The binder covers a patch on a bacterial PadR-family transcriptional regulator where helices meet strands and loops. The patch mixes aromatic side chains with charged ones, including several arginines.

Target sequence: MFFLESCLLVLLHREAGYGYSLMDGLQEFGFDTSLMDISILYRALRELEAAGLVVSSWSEESLGPQRRIYTITPQGEATLSDWTEALRQQRKQIEALEAAYDAMKKGT

Starting binder, a 72-residue minibinder: SPYKRLIRTLRIAVRAAEGNEKAARAILKLLKFLVRQFADYIDHNPGADDEVDEAFDELLDLYEDLKKSLNQ

Predicted complex (target, then binder):
């Protein structure tokens, strides 16, 4: 499933981020982060990094304790565009099903 | 390495708990705690090396596989 991964790429497209800030950002997309297992977040981040869609680096030492910072790559931006289009097509299919069901109920 | 030894020990514990839901759920809680500890460590320690990264990947696999087998 690539919906979570797409949401993470959107967040990282806006600005570089670190693990817990990304967890908070997922609430915008309807994730219930109080029920969400942190393993799901870190699995997704590590898979994105292994695929070259994000990279990680360390924050500046002079700015306090260092944090691992994730940044979207150009390949990640291209992939986000492709995944967003795929998700748009899925939405159209779901809407068609809902419309058919709604029409069936009204015709009863 | 101490990380490889830990992962091996955890794999043995998971295998030993097969068929014992109470034991498996106790191990699942331990794995969840360790996932959080490893995540915090790799996010805050620039000195974390490839062995820690590999151990974290294996820990995630072990946790998620056990969680799935228990329908969590």
């Amino acid at each position: 499933m690539f919906f979570l991964e797409s949401c993470l790429l959107v967040l990282l497209h806006r600005e570089a981020g670190y693990g817990y800030s990304l967890m908070d950002g997922l609430q915008e997309f309807g994730f219930d982060t109080s029920l969400m297992d942190i393993s799901i977040l870190y699995r997704a981040l590590r898979e994105l990094e292994a695929a070259g869609l994000v990279v990680s680096s360390w924050s500046e030492e002079s700015l306090g304790p260092q944090r691992r910072i994730y940044t979207i790559t150009p390949q990640g931006e291209a992939t986000l565009s492709d995944w967003t289009e795929a998700l748009r097509q899925q939405r159209k299919q779901i809407e068609a099903l809902e419309a058919a069901y709604d029409a069936m109920k009204k015709g009863t | 390495s101490p990380y490889k030894r830990l992962i091996r020990t955890l794999r043995i514990a998971v295998r030993a708990a097969e068929g014992n839901e109470k034991a498996a759920r106790a191990i699942l809680k331990l794995l969840k705690f360790l996932v959080r500890q490893f995540a915090d460590y790799i996010d805050h320690n620039p000195g974390a090396d490839d062995e820690v990264d590999e151990a974290f990947d294996e820990l995630l696999d072990l946790y998620e596989d056990l969680k799935k087998s228990l329908n969590q």

Every structure and outcome here is computed, with effects on binding inferred from modelled complexes rather than measured.

The binder's second helix lies against target Y20, S39, Y42 and R68, and the following loop reaches target W58 and Q66. Its third helix runs along target D37, S39, Y42, R43 and R46. Each round edits the parent, the best design so far. Residues belong to the binder unless marked as the target's.

## Round 1

What follows from A to E at position 39 and N to Q at position 45?

Prediction: Affinity falls sharply, and the edits are dropped. A39, in the second helix, rests on target Y42, while loop residue N45 only grazes target W58. The variant has no reliable modelled pose, but burying a charge beside an aromatic ring is a plausible cost.

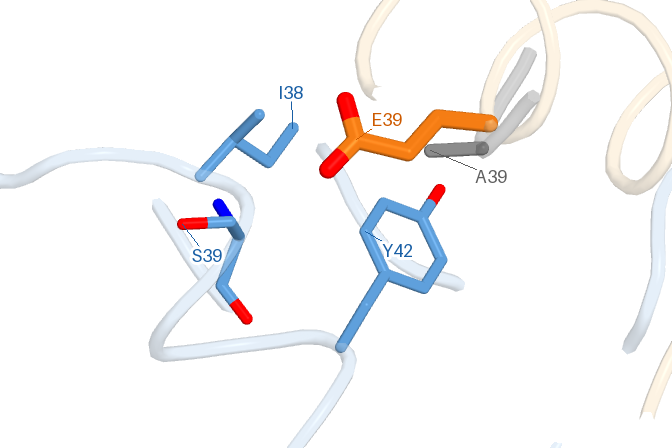
A to E at position 39 near target I38, S39 and Y42, with the old side chain gray, the new one orange and target residues blue. The close-ups each come from a single predicted structure, whose polar contacts are dashed; the text goes by what most predictions agree on, which may be fewer bonds.

## Round 2

How does the binder fare with V to I at position 35, R to K at position 36 and E to D at position 64?

Prediction: It is expected to be a much weaker binder, so the parent stays. I35 sits against target S39 as valine did, and K36 gains a hydrogen bond to target Y20. The shorter D64, in the third helix, loses the salt bridge to target R43. These modest shifts do not clearly explain so large a drop.

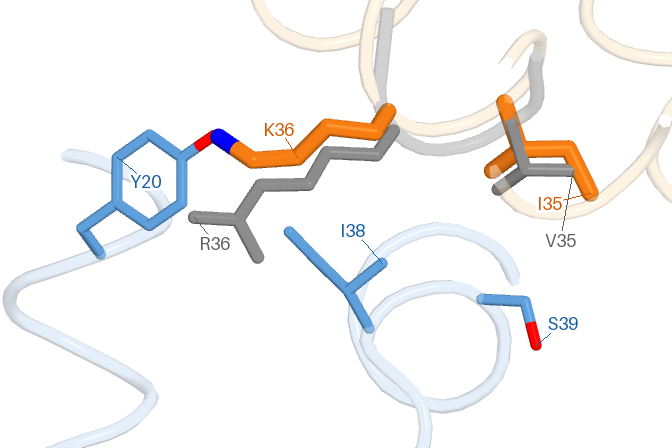
V to I at position 35 and R to K at position 36, near target Y20, I38 and S39.

## Round 3

What about D to Y at position 53 and E to W at position 64?

Prediction: The pair is predicted to be very harmful and is discarded. In the parent, these third-helix acids pair with target R46 and R43, respectively. Aromatic rings remove both charges and add bulk, either of which may explain why no convincing complex emerges.

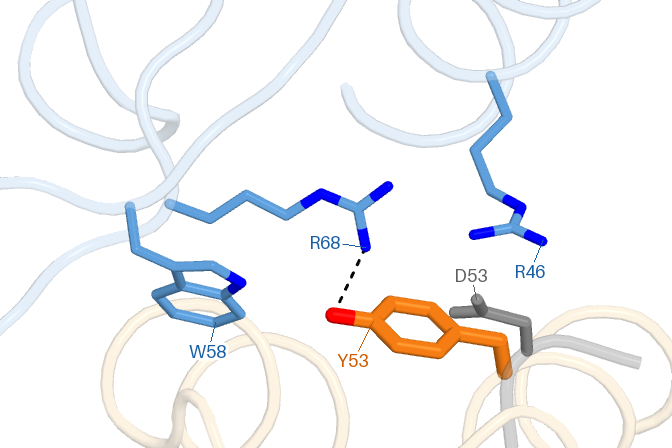
D to Y at position 53, near target R46, W58 and R68.

## Round 4

What is the effect of A to I at position 39 and D to E at position 53?

Prediction: Affinity rises, and this becomes the parent. Alanine touched only target Y42, whereas I39 also reaches target Y20 and I38, apparently filling a hydrophobic recess. E53 keeps the backbone hydrogen bond and salt bridge with target R46, and its longer side chain adds a bridge to target R68. V35 eases away from target S39. Either edit, or both, could supply the gain.

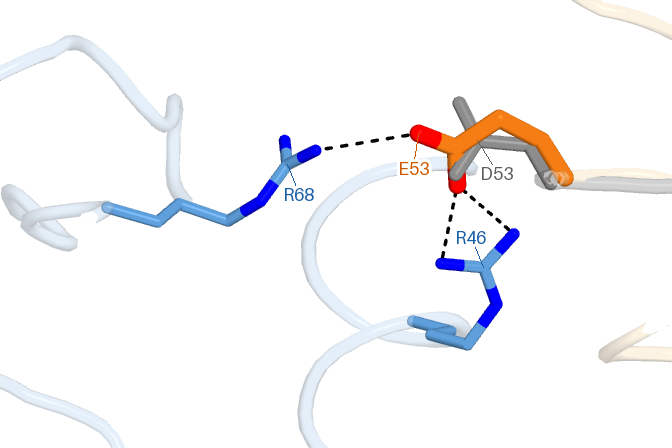
D to E at position 53, with target R46 and R68.

## Round 5

What happens with I to V at position 42 and L to P at position 60?

Prediction: A far weaker binder is expected, with no dependable pose, and the parent stands. I42 hydrogen-bonds to target R68 through the backbone, which valine could also do. L60 lies against target S39 and R43, and proline there probably disrupts the third helix.

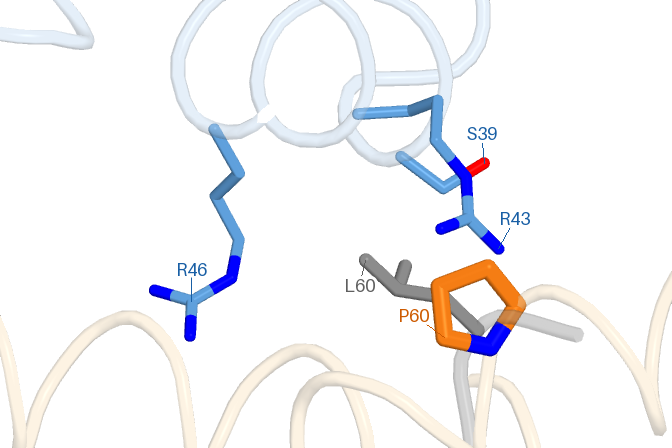
L to P at position 60, overlaid on the parent's pose, near target S39, R43 and R46.

## Round 6

How do N to S at position 45 and Y to R at position 63 play out?

Prediction: Affinity drops steeply, and neither edit is kept. S45 remains peripheral. Y63, in the third helix, lay against target D37 and S39 and hydrogen-bonded to the aspartate. R63 instead forms a salt bridge with target D37 and a hydrogen bond to target S39. Despite some new contacts elsewhere, K67 and E64 lose their salt bridges and P46 leaves target Q66. The arginine may displace K67 without replacing the ring's packing.

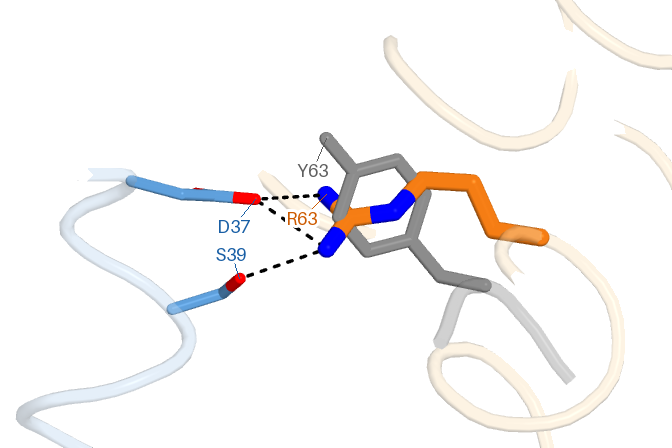
Y to R at position 63, with target D37 and S39.

## Round 7

What comes of E to Q at position 53, D to N at position 57 and L to H at position 60?

Prediction: The set is predicted to be strongly harmful and is rejected. No trustworthy pose is found. The amides remove both negative charges that meet target R46, and histidine makes the leucine's packing site more polar, so the third helix probably loses much of its grip.

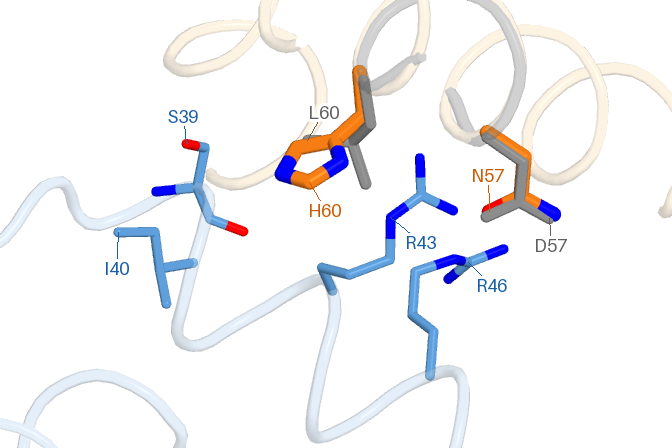
L to H at position 60 and D to N at position 57, overlaid on the parent's pose, near target S39, I40, R43 and R46.

## Round 8

What results from V to H at position 35, I to K at position 42 and L to G at position 60?

Prediction: Affinity falls a long way, leaving the parent in place. The variant's placement is uncertain. V35 hardly touches the target, but lysine at 42 could repel target R68, and glycine removes the side chain that covered target S39 and R43.

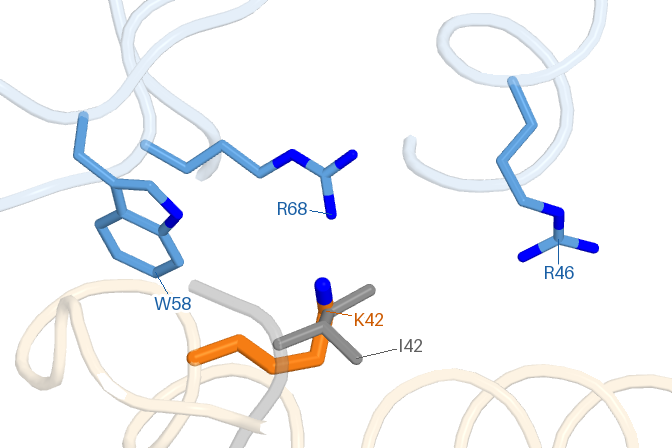
I to K at position 42, near target R46, W58 and R68.

## Round 9

What do H to N at position 44, A to V at position 48 and E to D at position 54 do?

Prediction: The variant is expected to be a stronger binder and becomes the parent. Loop residue V48 leans on target W58, where alanine made no steady contact. N44, in the second helix, only brushes target R67, against which histidine packed. Position 54 stays clear of the target. The added nonpolar contact may help, though no edit is tested alone.

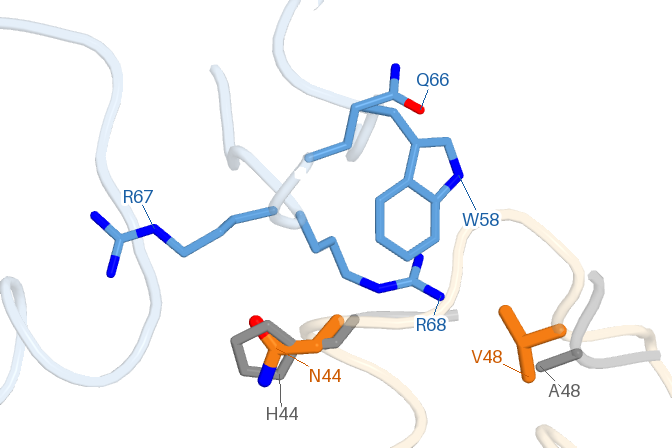
H to N at position 44 and A to V at position 48, near target W58, Q66, R67 and R68.

## Round 10

What follows from R to S at position 36, P to V at position 46 and F to L at position 56?

Prediction: Together they are predicted to be very harmful, and none is retained. In this parent, R36 hydrogen-bonds to target Y20, P46 rests on target W58 and Q66, and F56 lies against target Y42 and R46. Shrinking two side chains and loosening the loop may account for the lack of a reliable pose.

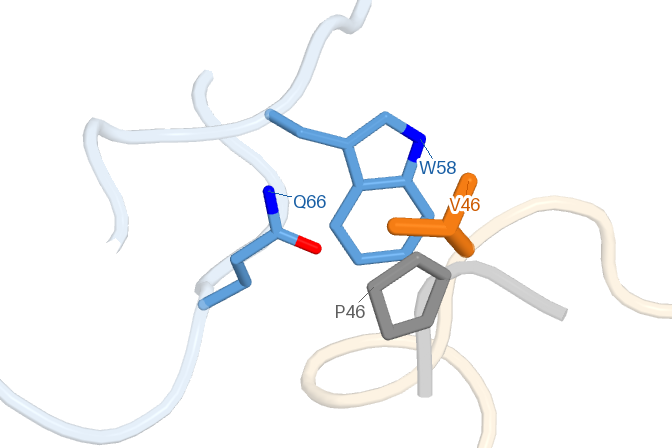
P to V at position 46, near target W58 and Q66.

## Round 11

How does the design respond to D to L at position 43, N to W at position 45 and Y to N at position 63?

Prediction: Affinity plunges, and the parent is kept. The model cannot place this variant with confidence. D43, in the second helix, hydrogen-bonds to target Y42, which a leucine side chain cannot do. N63 gives up the ring over target D37 and S39, and W45 may crowd the loop.

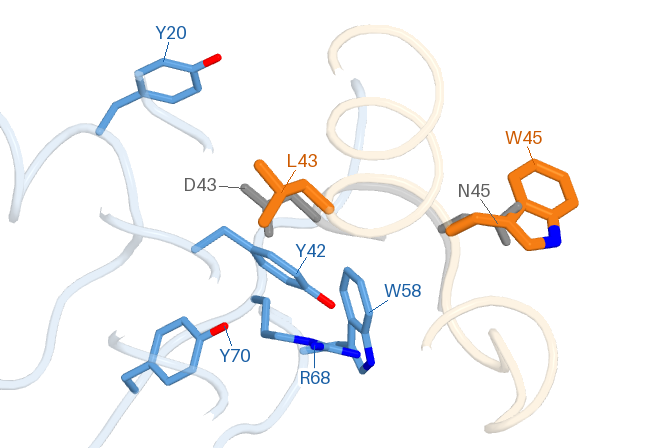
D to L at position 43 and N to W at position 45, near target Y20, Y42, W58, R68 and Y70.

## Round 12

What about N to Y at position 45, D to W at position 57 and K to N at position 67?

Prediction: This is expected to be a much weaker binder and is set aside. Y45 still only skims target W58. W57 packs against target Y42 and R46 but forfeits the salt bridge to that arginine, while N67 loses the bridge to target D37. I39, V48 and E53 also shed contacts. Extra bulk seems a poor substitute for matched charges here.

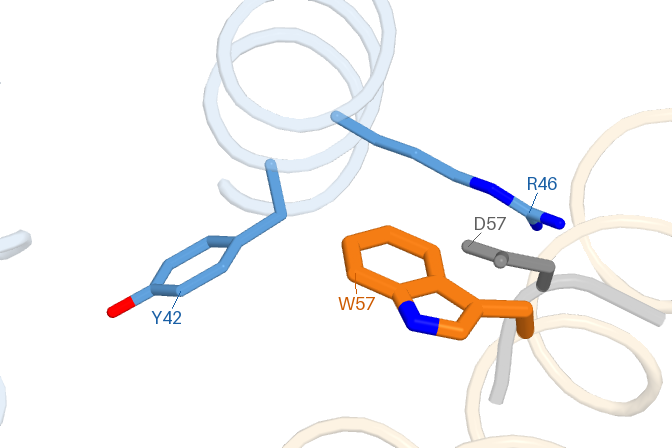
D to W at position 57, with target Y42 and R46.

## Round 13

What happens with R to Y at position 36, I to F at position 42 and L to R at position 60?

Prediction: Affinity falls heavily, so the edits are dropped. With no secure pose, the cause is open. R60 would put positive charge where leucine meets target R43, and the two new rings may not fit beside target Y20 and R68.

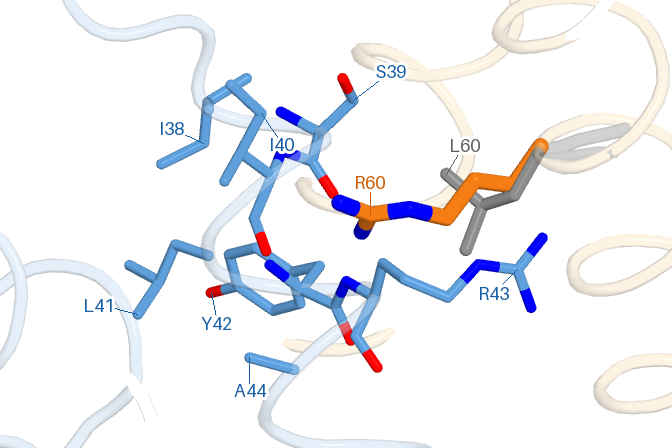
L to R at position 60, overlaid on the parent's pose, near target I38, S39, Y42 and R43.

## Round 14

How do D to N at position 43, E to D at position 53 and F to L at position 56 fare?

Prediction: They are predicted to be highly harmful and are not kept. No convincing complex forms. Each edit looks mild, yet together they may weaken one cluster: N43 removes a charge beside target Y42 and R68, D53 shortens the reach to target R68, and L56 removes the ring against target Y42.

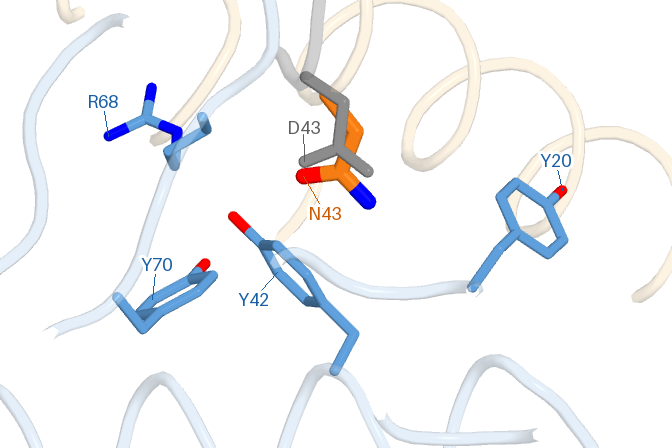
D to N at position 43, near target Y20, Y42, R68 and Y70.

## Round 15

What is the effect of P to V at position 46 and E to W at position 53?

Prediction: Expect a far weaker binder, so the parent remains. Its pose is unresolved. Tryptophan cannot form the glutamate's salt bridges to target R46 and R68, and valine may not preserve the loop's fit against target W58.

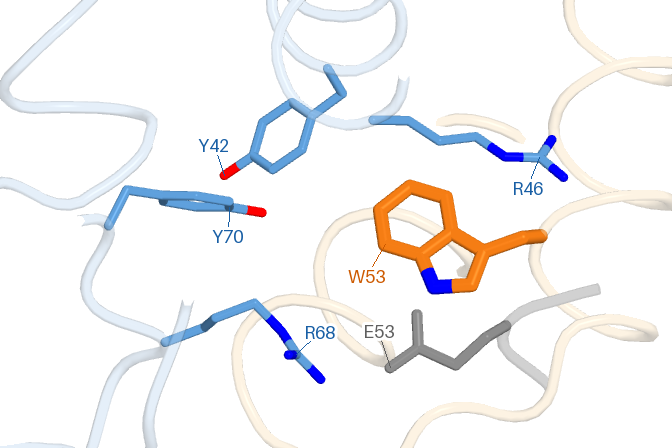
E to W at position 53, near target Y42, R46, R68 and Y70.

## Round 16

What comes of D to S at position 43, P to S at position 46 and E to K at position 64?

Prediction: Affinity drops sharply, and the variant is discarded without a dependable pose. The serines probably offer less contact to target Y42 and W58, while K64 turns an attraction to target R43 into a likely repulsion.

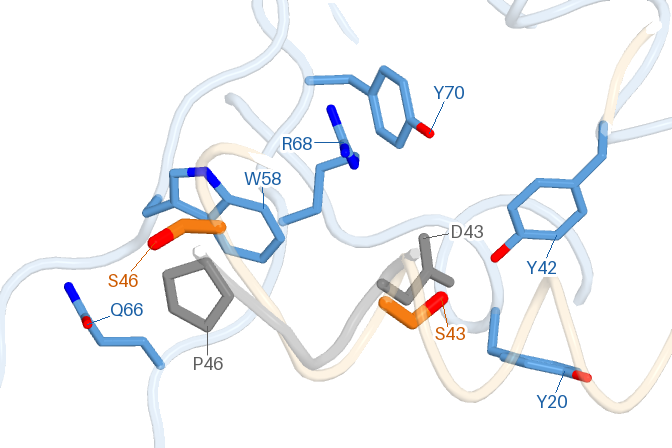
D to S at position 43 and P to S at position 46, overlaid on the parent's pose, near target Y20, Y42, W58, Q66 and R68.

## Round 17

What results from I to V at position 39, P to E at position 46 and F to Q at position 56?

Prediction: The combination is predicted to be very harmful, and the parent holds. The pose is again uncertain. All three edits remove nonpolar surface, from against target Y42 at positions 39 and 56 and target W58 at position 46, which plausibly undermines the packing.

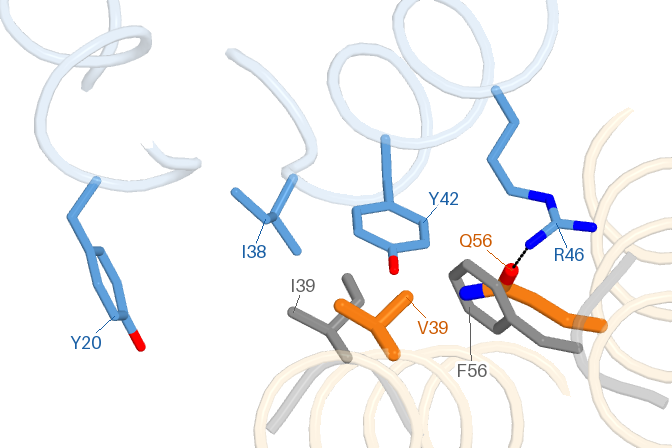
I to V at position 39 and F to Q at position 56, near target Y20, I38, Y42 and R46.

## Round 18

What do L to A at position 28 and E to A at position 64 do?

Prediction: Affinity rises, and both edits are carried forward. Position 28, in the second helix, makes no steady target contact before or after. A64 trades the salt bridge to target R43 for packing, while D61 still pairs with that arginine. V35 and K67 gain contacts with target S39, but V48 leaves target W58 and D61 nears the like-charged target E47. The helix may settle better with alanine, though these mixed changes do not establish why.

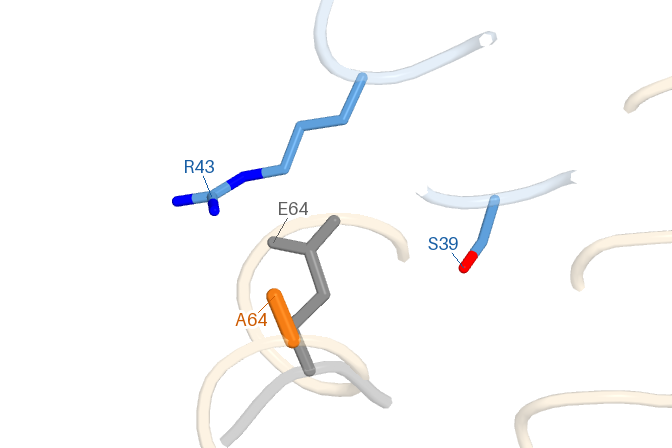
E to A at position 64, with target S39 and R43.

## What this target wants

The best design combines the edits of rounds 4, 9 and 18. It has a confidently modelled interface and is expected to be a much stronger binder than the start.

Final sequence: SPYKRLIRTLRIAVRAAEGNEKAARAIAKLLKFLVRQFIDYIDNNPGVDDEVEDAFDELLDLYADLKKSLNQ

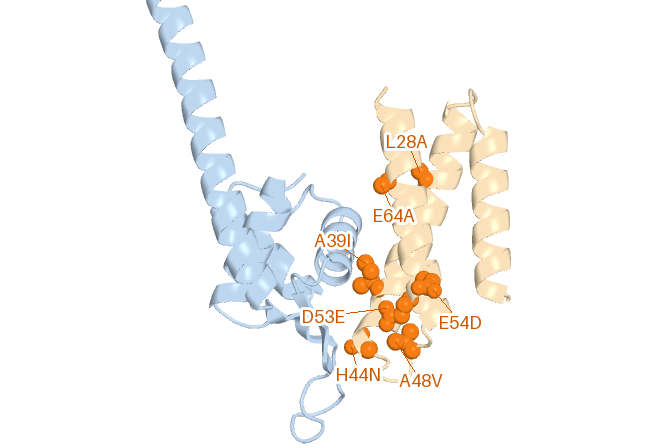
The whole final complex, with the target pale blue, the binder pale orange and side chains that differ from the start as orange spheres.

Because edits came in groups, preferences at single positions are inferences. The predictions favor a hydrophobic center, with I39, F56 and L60 around target Y42, and P46 against target W58. D43 adds a hydrogen bond to target Y42, and it and I42 make backbone hydrogen bonds with target R68.

Around that center, the predictions favor acids facing the target's arginines: E53 for R46 and R68, D57 for R46, and D61 for R43. Position 64 can do without a charge and accommodates a small alanine. Y63 and K67 supply a ring and a positive charge for target D37 and S39.

The models argue against positive charges beside the target's arginines, bulky rings in place of the acids, polar or charged replacements for the packing residues, and proline or glycine within the third helix.